# A nanobody interface with a DUF6801 domain-containing protein

The surface covered by this nanobody is a patch of exposed hydrophobic side chains with charged residues around its rim. It is built from strand, helix and loop segments of the target, a DUF6801 domain-containing protein from Amycolatopsis nigrescens. Every structure and change in binding described here is computed, not measured.

Target sequence: MKPFRARGPVFTKTLVAIAGAAVLLAGGTAPAGGSTAGPVSLKLSYNCPFPLLVFQPVELTIDAALPDEVKVGQPVPPIAVHAIATAPARANDGLHLVDAATLEGTAAAAATVAYPVDKRLDITVPLTVPVTTLPATGPFDVVADGASPELSFDAPGTATITVGDFAVTLTPKKADGGPTGVGTFTSECGLLPDQNTTLGTVTISE

Starting nanobody sequence: QVQLVESGGGLVQAGGSLRLSCAASGSISSDSVMGWYRQAPGKQRELVAAINSKQKPDYADSVKGRFTLSRDNAKNTVYLQMNSLKPEDTAVYYCNVGQKGSYWGQGTQVTVSS

Folding the sequences together gives this model.
Amino acid sequence: MKPFRARGPVFTKTLVAIAGAAVLLAGGTAPAGGSTAGPVSLKLSYNCPFPLLVFQPVELTIDAALPDEVKVGQPVPPIAVHAIATAPARANDGLHLVDAATLEGTAAAAATVAYPVDKRLDITVPLTVPVTTLPATGPFDVVADGASPELSFDAPGTATITVGDFAVTLTPKKADGGPTGVGTFTSECGLLPDQNTTLGTVTISE
Amino acid sequence: QVQLVESGGGLVQAGGSLRLSCAASGSISSDSVMGWYRQAPGKQRELVAAINSKQKPDYADSVKGRFTLSRDNAKNTVYLQMNSLKPEDTAVYYCNVGQKGSYWGQGTQVTVSS
């Protein structure tokens, strides 16, 4: 008997139709590596205030695909951003004290694009924080996904993208989906000092 | 609105004991967390122990087995029994109530002499 290719016809459709270019990220058409995009990744540490915990360190890994080159005046499509924040065990302990079972919300991350000559774009990247189920103990990862605003540049040169502070608005919920005693709160997280905050560069050509 | 009254701090020799009390007045949620934080000179404020209204405690690793936190829901009061005190426990101890806001006491000094 051949390995059931899971082949159940269903498999089948294997959802190829689904996948197809679909990893288009719901977006799918986007991975226009056609823009000759290269992946970039940046790890940063932040100091984040939380209810009941004062400040806790949070490690953030930020992944994106930056176009290698764009043209002056050409709209740059929104750049997808994927972030993983590692909350420390102490943050998990605090959430369990309020009987939280899950965590969800939104985030807003600051970034700066500097390009010639002395031009600067301060941008805010909105992100969604999908539901995260809390582990019983220990640190845990929180995923956030979003996209940059659409940008365009009015001069040639090299654009340098640096990552700034972020704010996250979180709603812990009990196992039955009910609210906890801390409700919905916003944590304004500041970068810890002495870090390389450069995410990457983009060449702007005529 | 919540107000907190702390008591029980002082000077004690290493190996000794102290008992801190914190009485909360005002509107205390059944989902609230009450506890103690401390701040030593030149250090950040840190959690010492916290307890919810269902008597589930959480302790900093540095105090586990030496400190015991209890909560009287009828009086909205928490008690921190501190045994086997060390000079490293010297700090200002702050009571906290966490609910839709974070409420802090004025702090009480604990000094552990060697």

Numbering runs sequentially along each chain, without an antibody numbering scheme. Binder V33, in CDR1, lies against target L52 and L97. Framework residue Y37 touches target L52 and V54 and hydrogen-bonds to the L52 backbone. At the rim, binder D31, K54 and D58 form salt bridges with target K174, D99 and R90, respectively.

Each variant is compared with the parent sequence, meaning the best design so far. A mutation is carried forward only if it improves predicted binding.

## The target helix and the neighboring binder loops

N52G weakens predicted binding. Binder N52, in CDR2, rests against target L97 and hydrogen-bonds to its backbone. Glycine has no side chain to do either job, which may explain the loss, although the variant cannot be placed reliably on the target.

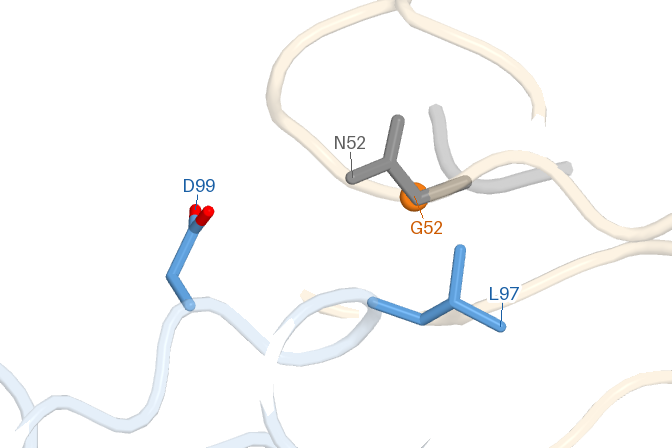
N52G is shown near target L97 and D99, with the old side chain in gray, the new residue in orange and the target's residues in blue. The close-ups each come from a single predicted structure, whose polar contacts are dashed; some don't hold up in repeat predictions, and the text doesn't count them.

Carrying S32A, the binder forms a predicted interaction that roughly matches that of the parent sequence. Neither serine nor alanine keeps a steady contact with the target from this CDR1 position, so the hydroxyl appears dispensable.

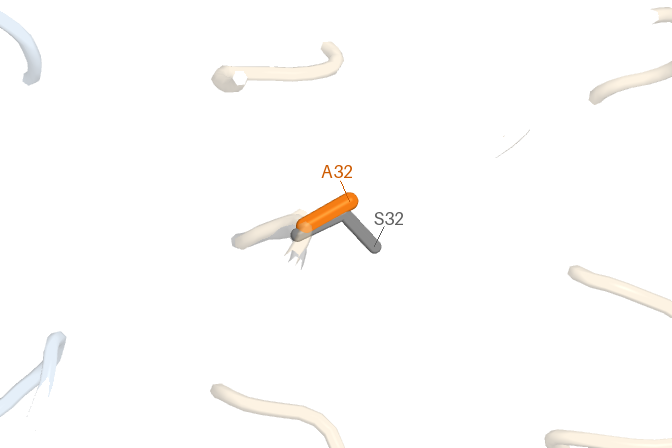
S32A is shown with the old binder laid onto the new pose and no target residue close enough to draw.

Relative to the parent sequence, N52L is predicted to disfavor complex formation. Leucine is close to asparagine in size, but its side chain cannot hydrogen-bond to the backbone of target L97. The new contacts are uncertain, yet the result suggests that hydrophobic bulk is a poor substitute for the amide.

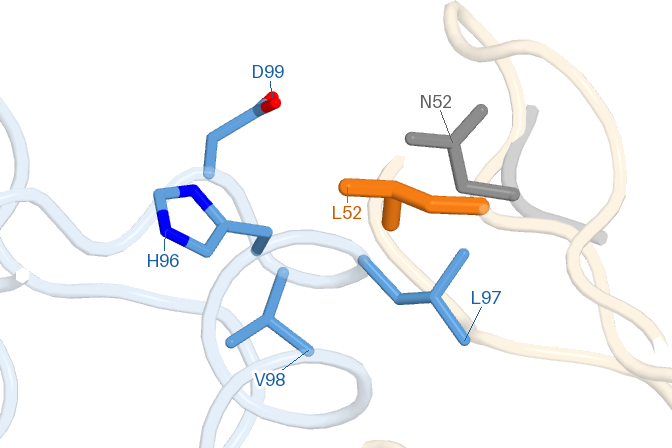
The N52L variant is laid onto the earlier design's pose beside target H96, L97, V98 and D99.

## CDR3 and CDR2 around the target's exposed leucines

The N96D variant is a weaker predicted binder than the parent sequence. Binder N96, in CDR3, only grazes target L52, and the variant has no dependable bound geometry. A negative charge may be costly so close to a hydrophobic surface.

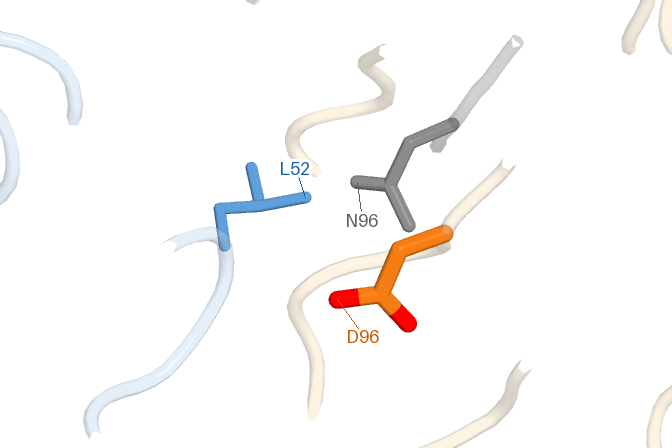
N96D is shown beside target L52.

K100I, within CDR3, has a neutral influence on predicted binding. The hydrogen bond between the backbones of binder residue 100 and target G181 survives, as it requires no particular side chain. Isoleucine adds contact with target G183, without evident benefit.

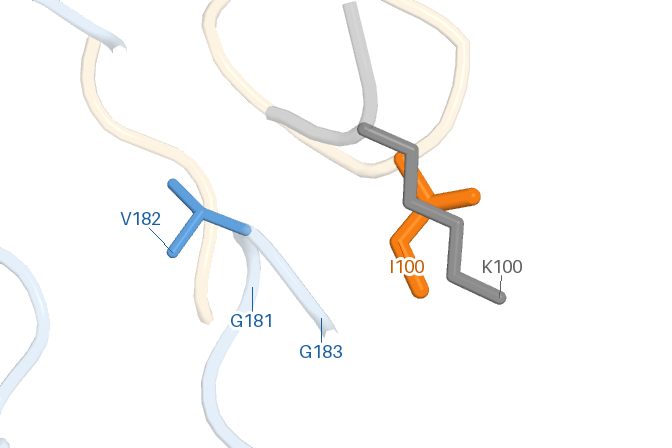
K100I is shown with target G181, V182 and G183.

Under K56S, the computed affinity moves downward. Binder K56, in CDR2, brushes target H96 and L97, while the serine variant's placement is unresolved. Lysine's long chain may help cover the helix edge, though such light contacts do not settle the cause.

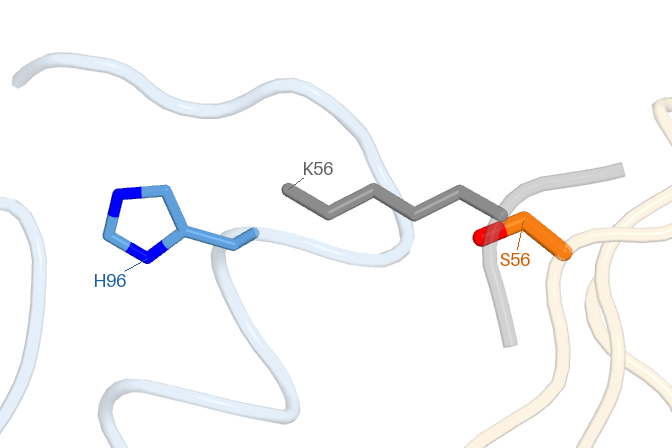
K56S is shown next to target H96.

K100D has no appreciable effect on predicted binding. The backbone hydrogen bond to target G181 again persists. Since positive, hydrophobic and negative side chains fare alike, this binder position seems to act mainly through its backbone.

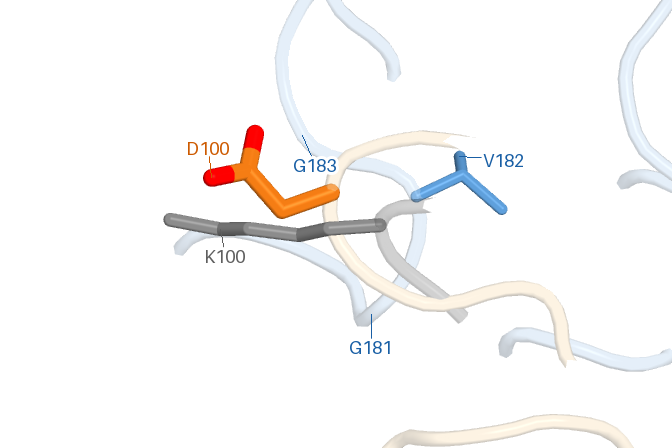
K100D is shown alongside target G181, V182 and G183.

With N52Y, the modelled interaction is weaker than that of the parent sequence. No trustworthy arrangement of the complex emerges. A large aromatic ring probably cannot reproduce the close fit and hydrogen bond that asparagine makes with target L97.

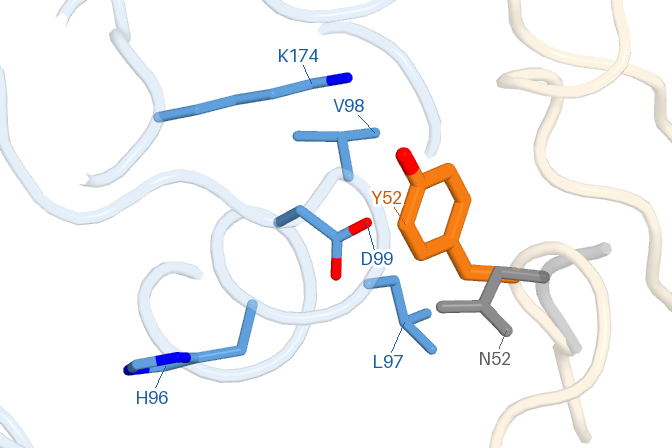
The N52Y variant is laid onto the earlier design's pose near target H96, L97, V98, D99 and K174.

Relative to the parent sequence, G98E is predicted to favor complex formation. Glycine at this CDR3 position scarcely reaches target L52, whereas glutamate lies against it. No salt bridge appears, so the gain plausibly comes from glutamate's methylene groups covering the leucine: a charged residue can also supply nonpolar surface. G98E joins the parent sequence.

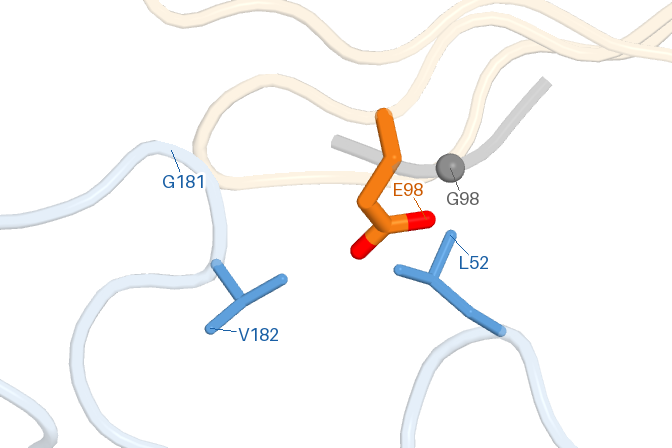
G98E is shown with target L52, G181 and V182.

The I51L variant is expected to be a far weaker binder than the parent sequence. Binder I51, in CDR2, has only marginal contact with target L97, and the variant's binding mode is unclear. The contacts do not explain so large a loss; isoleucine's branching may support the local fold.

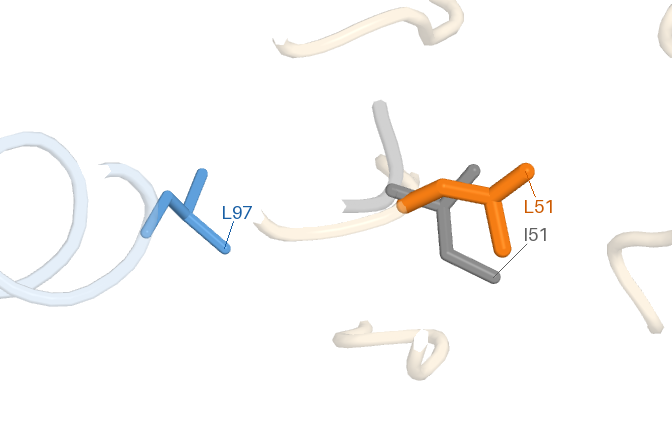
I51L is shown near target L97.

A50K, within CDR2, disfavors predicted binding. Alanine only skims target L97, while lysine presses against it and hydrogen-bonds to the backbone of target L52. Binder E98 also gains contact with target P51. The cost of crowding or partly burying a charge may outweigh these additions, so more contacts need not mean a better design.

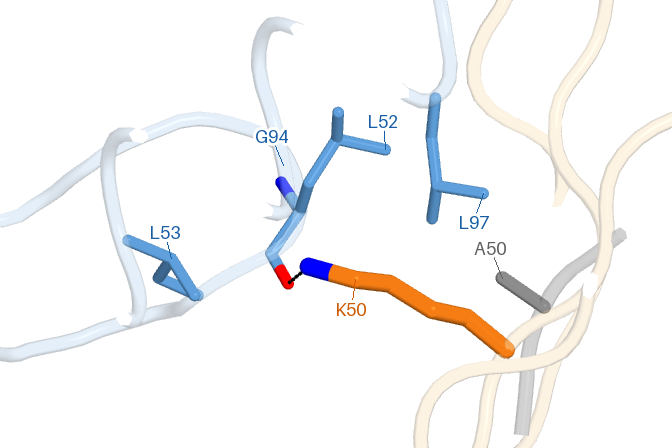
A50K is shown among target L52, L53, G94 and L97.

## The target loop from K174 to T184

Under D31Y, the predicted affinity falls sharply. Binder D31, in CDR1, pairs with the positive charge of target K174, and tyrosine cannot keep that salt bridge. Lost charge or added bulk could be responsible, as the variant yields no reliable complex to inspect.

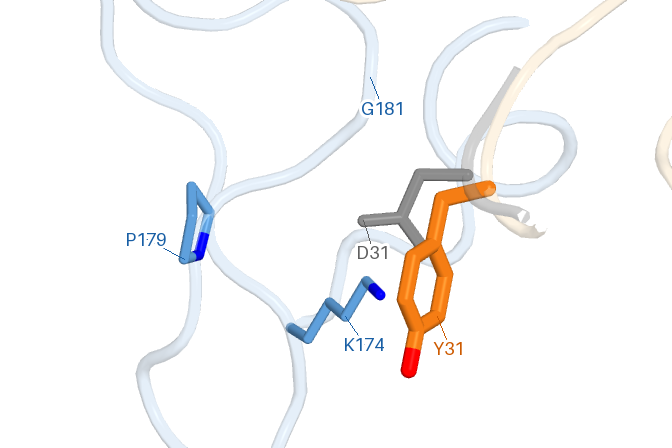
The D31Y variant is laid onto the earlier design's pose beside target K174, P179 and G181.

Q99S greatly weakens predicted binding. Binder Q99 makes only glancing contact with target G181, and the serine variant's position on the target is uncertain. Glutamine may help shape CDR3, but the contacts leave the size of the effect unexplained.

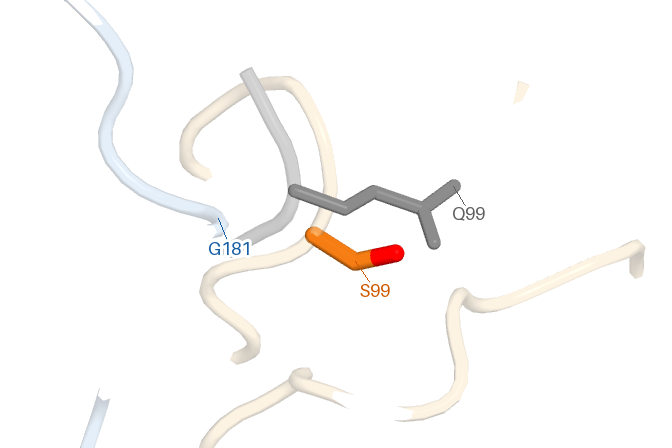
Q99S is shown next to target G181.

Carrying G101P, the binder forms a stronger predicted interaction than the parent sequence does. Neither residue holds a lasting contact with the target, but neighboring binder K100 gains a hydrogen bond to the backbone of target T184. Proline restricts backbone motion and may hold CDR3 in a shape suited to this loop. G101P is carried forward with G98E.

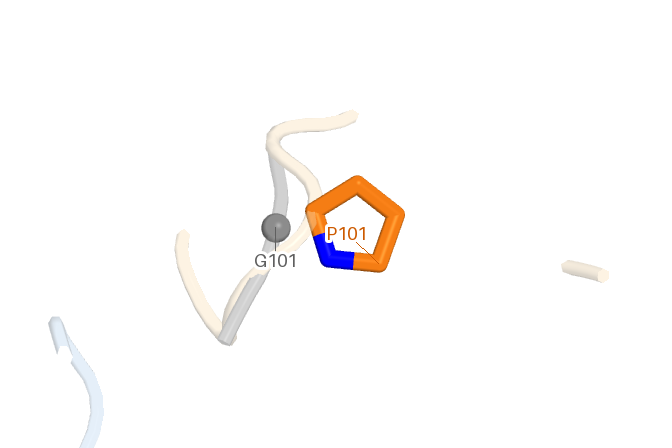
G101P is shown with no target residue near enough to draw.

## The helix face and the charged rim

Relative to the parent sequence, D58L is expected to favor complex formation. Aspartate at this CDR2 position touches target L97 and forms a salt bridge with target R90, but it also sits near the like charge of target D93. Leucine gives up the bridge and lies against both D93 and L97, while the backbone of binder Y59 gains a hydrogen bond to R90. Relief of repulsion and closer packing probably repay the lost pairing. D58L enters the parent sequence.

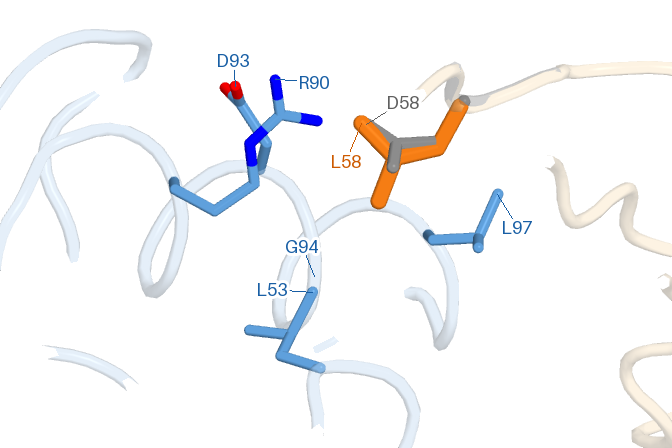
D58L is shown with the old binder laid onto the new pose, among target L53, R90, D93, G94 and L97.

The D31G variant is a much weaker predicted binder than the parent sequence. The salt bridge to target K174 disappears, leaving a faint contact with target G181. Since both tiny glycine and bulky tyrosine fare badly here, the missing carboxylate is the likely common cause.

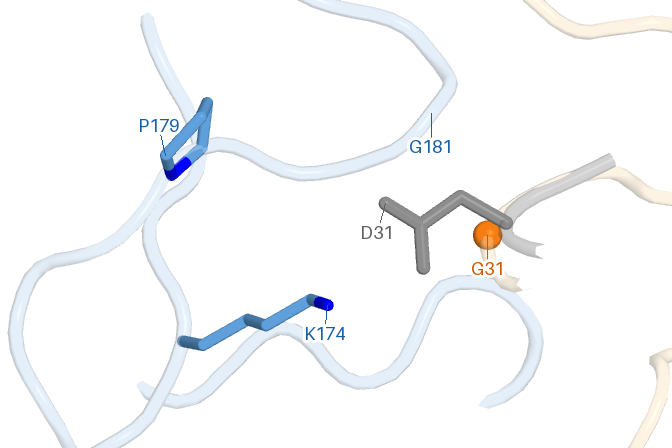
D31G is shown with target K174, P179 and G181.

N52Q, within CDR2, strongly disfavors predicted binding. Glutamine keeps the amide but adds a methylene group, which may spoil its alignment with the backbone of target L97. The new geometry is in doubt, but together with glycine, leucine and tyrosine, the result suggests that both asparagine's length and its chemistry matter.

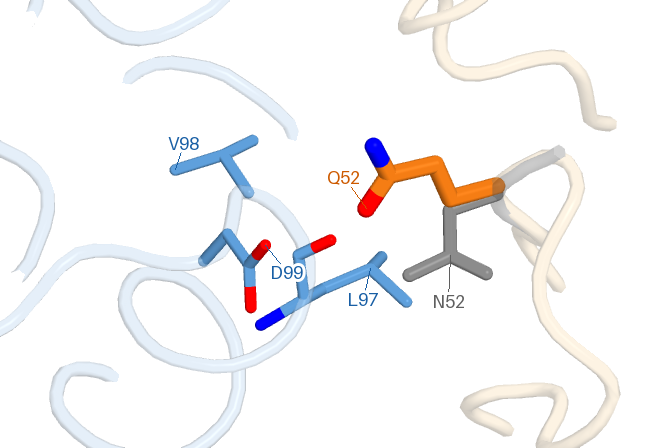
The N52Q variant is laid onto the earlier design's pose near target L97, V98 and D99.

## The interface as a whole

The best design is D58L/G98E/G101P. Its predicted binding is far better than that of the starting nanobody, and its interface is modelled with moderate confidence.

Final sequence: QVQLVESGGGLVQAGGSLRLSCAASGSISSDSVMGWYRQAPGKQRELVAAINSKQKPLYADSVKGRFTLSRDNAKNTVYLQMNSLKPEDTAVYYCNVEQKPSYWGQGTQVTVSS

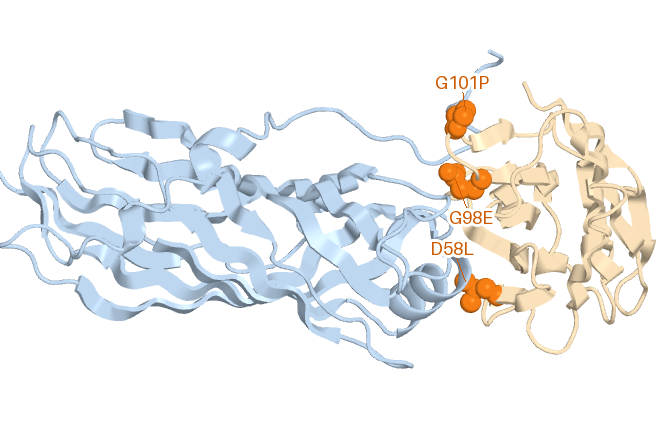
The final complex is shown with the target in pale blue, the binder in pale orange and the side chains of D58L/G98E/G101P as orange spheres.

The predictions favor a binder that covers target L52 and L97 with nonpolar surface and hydrogen-bonds to their backbones. Binder V33, Y37 and E98 surround L52, while V33, N52, K56 and L58 cover L97. Binder Y37 and N52 supply the hydrogen bonds, and asparagine is preferred over every replacement tried at position 52.

Around the rim, the predictions favor aspartate at binder position 31, facing target K174, and an uncharged, hydrophobic side chain at 58, beside target D93. In the final model, binder K54 pairs with target D99 and binder D61 with target R90, although neither position is varied here. In CDR3, proline is favored over glycine at 101, and position 100 tolerates different side chains, at least before that proline is present.

The changes to avoid, according to these predictions, are removing the charge at binder position 31, replacing N52, and bringing lysine at 50 or aspartate at 96 up to the hydrophobic patch. Binder I51, K56 and Q99 are also best retained: a light contact with the target does not mean that a residue is free to change.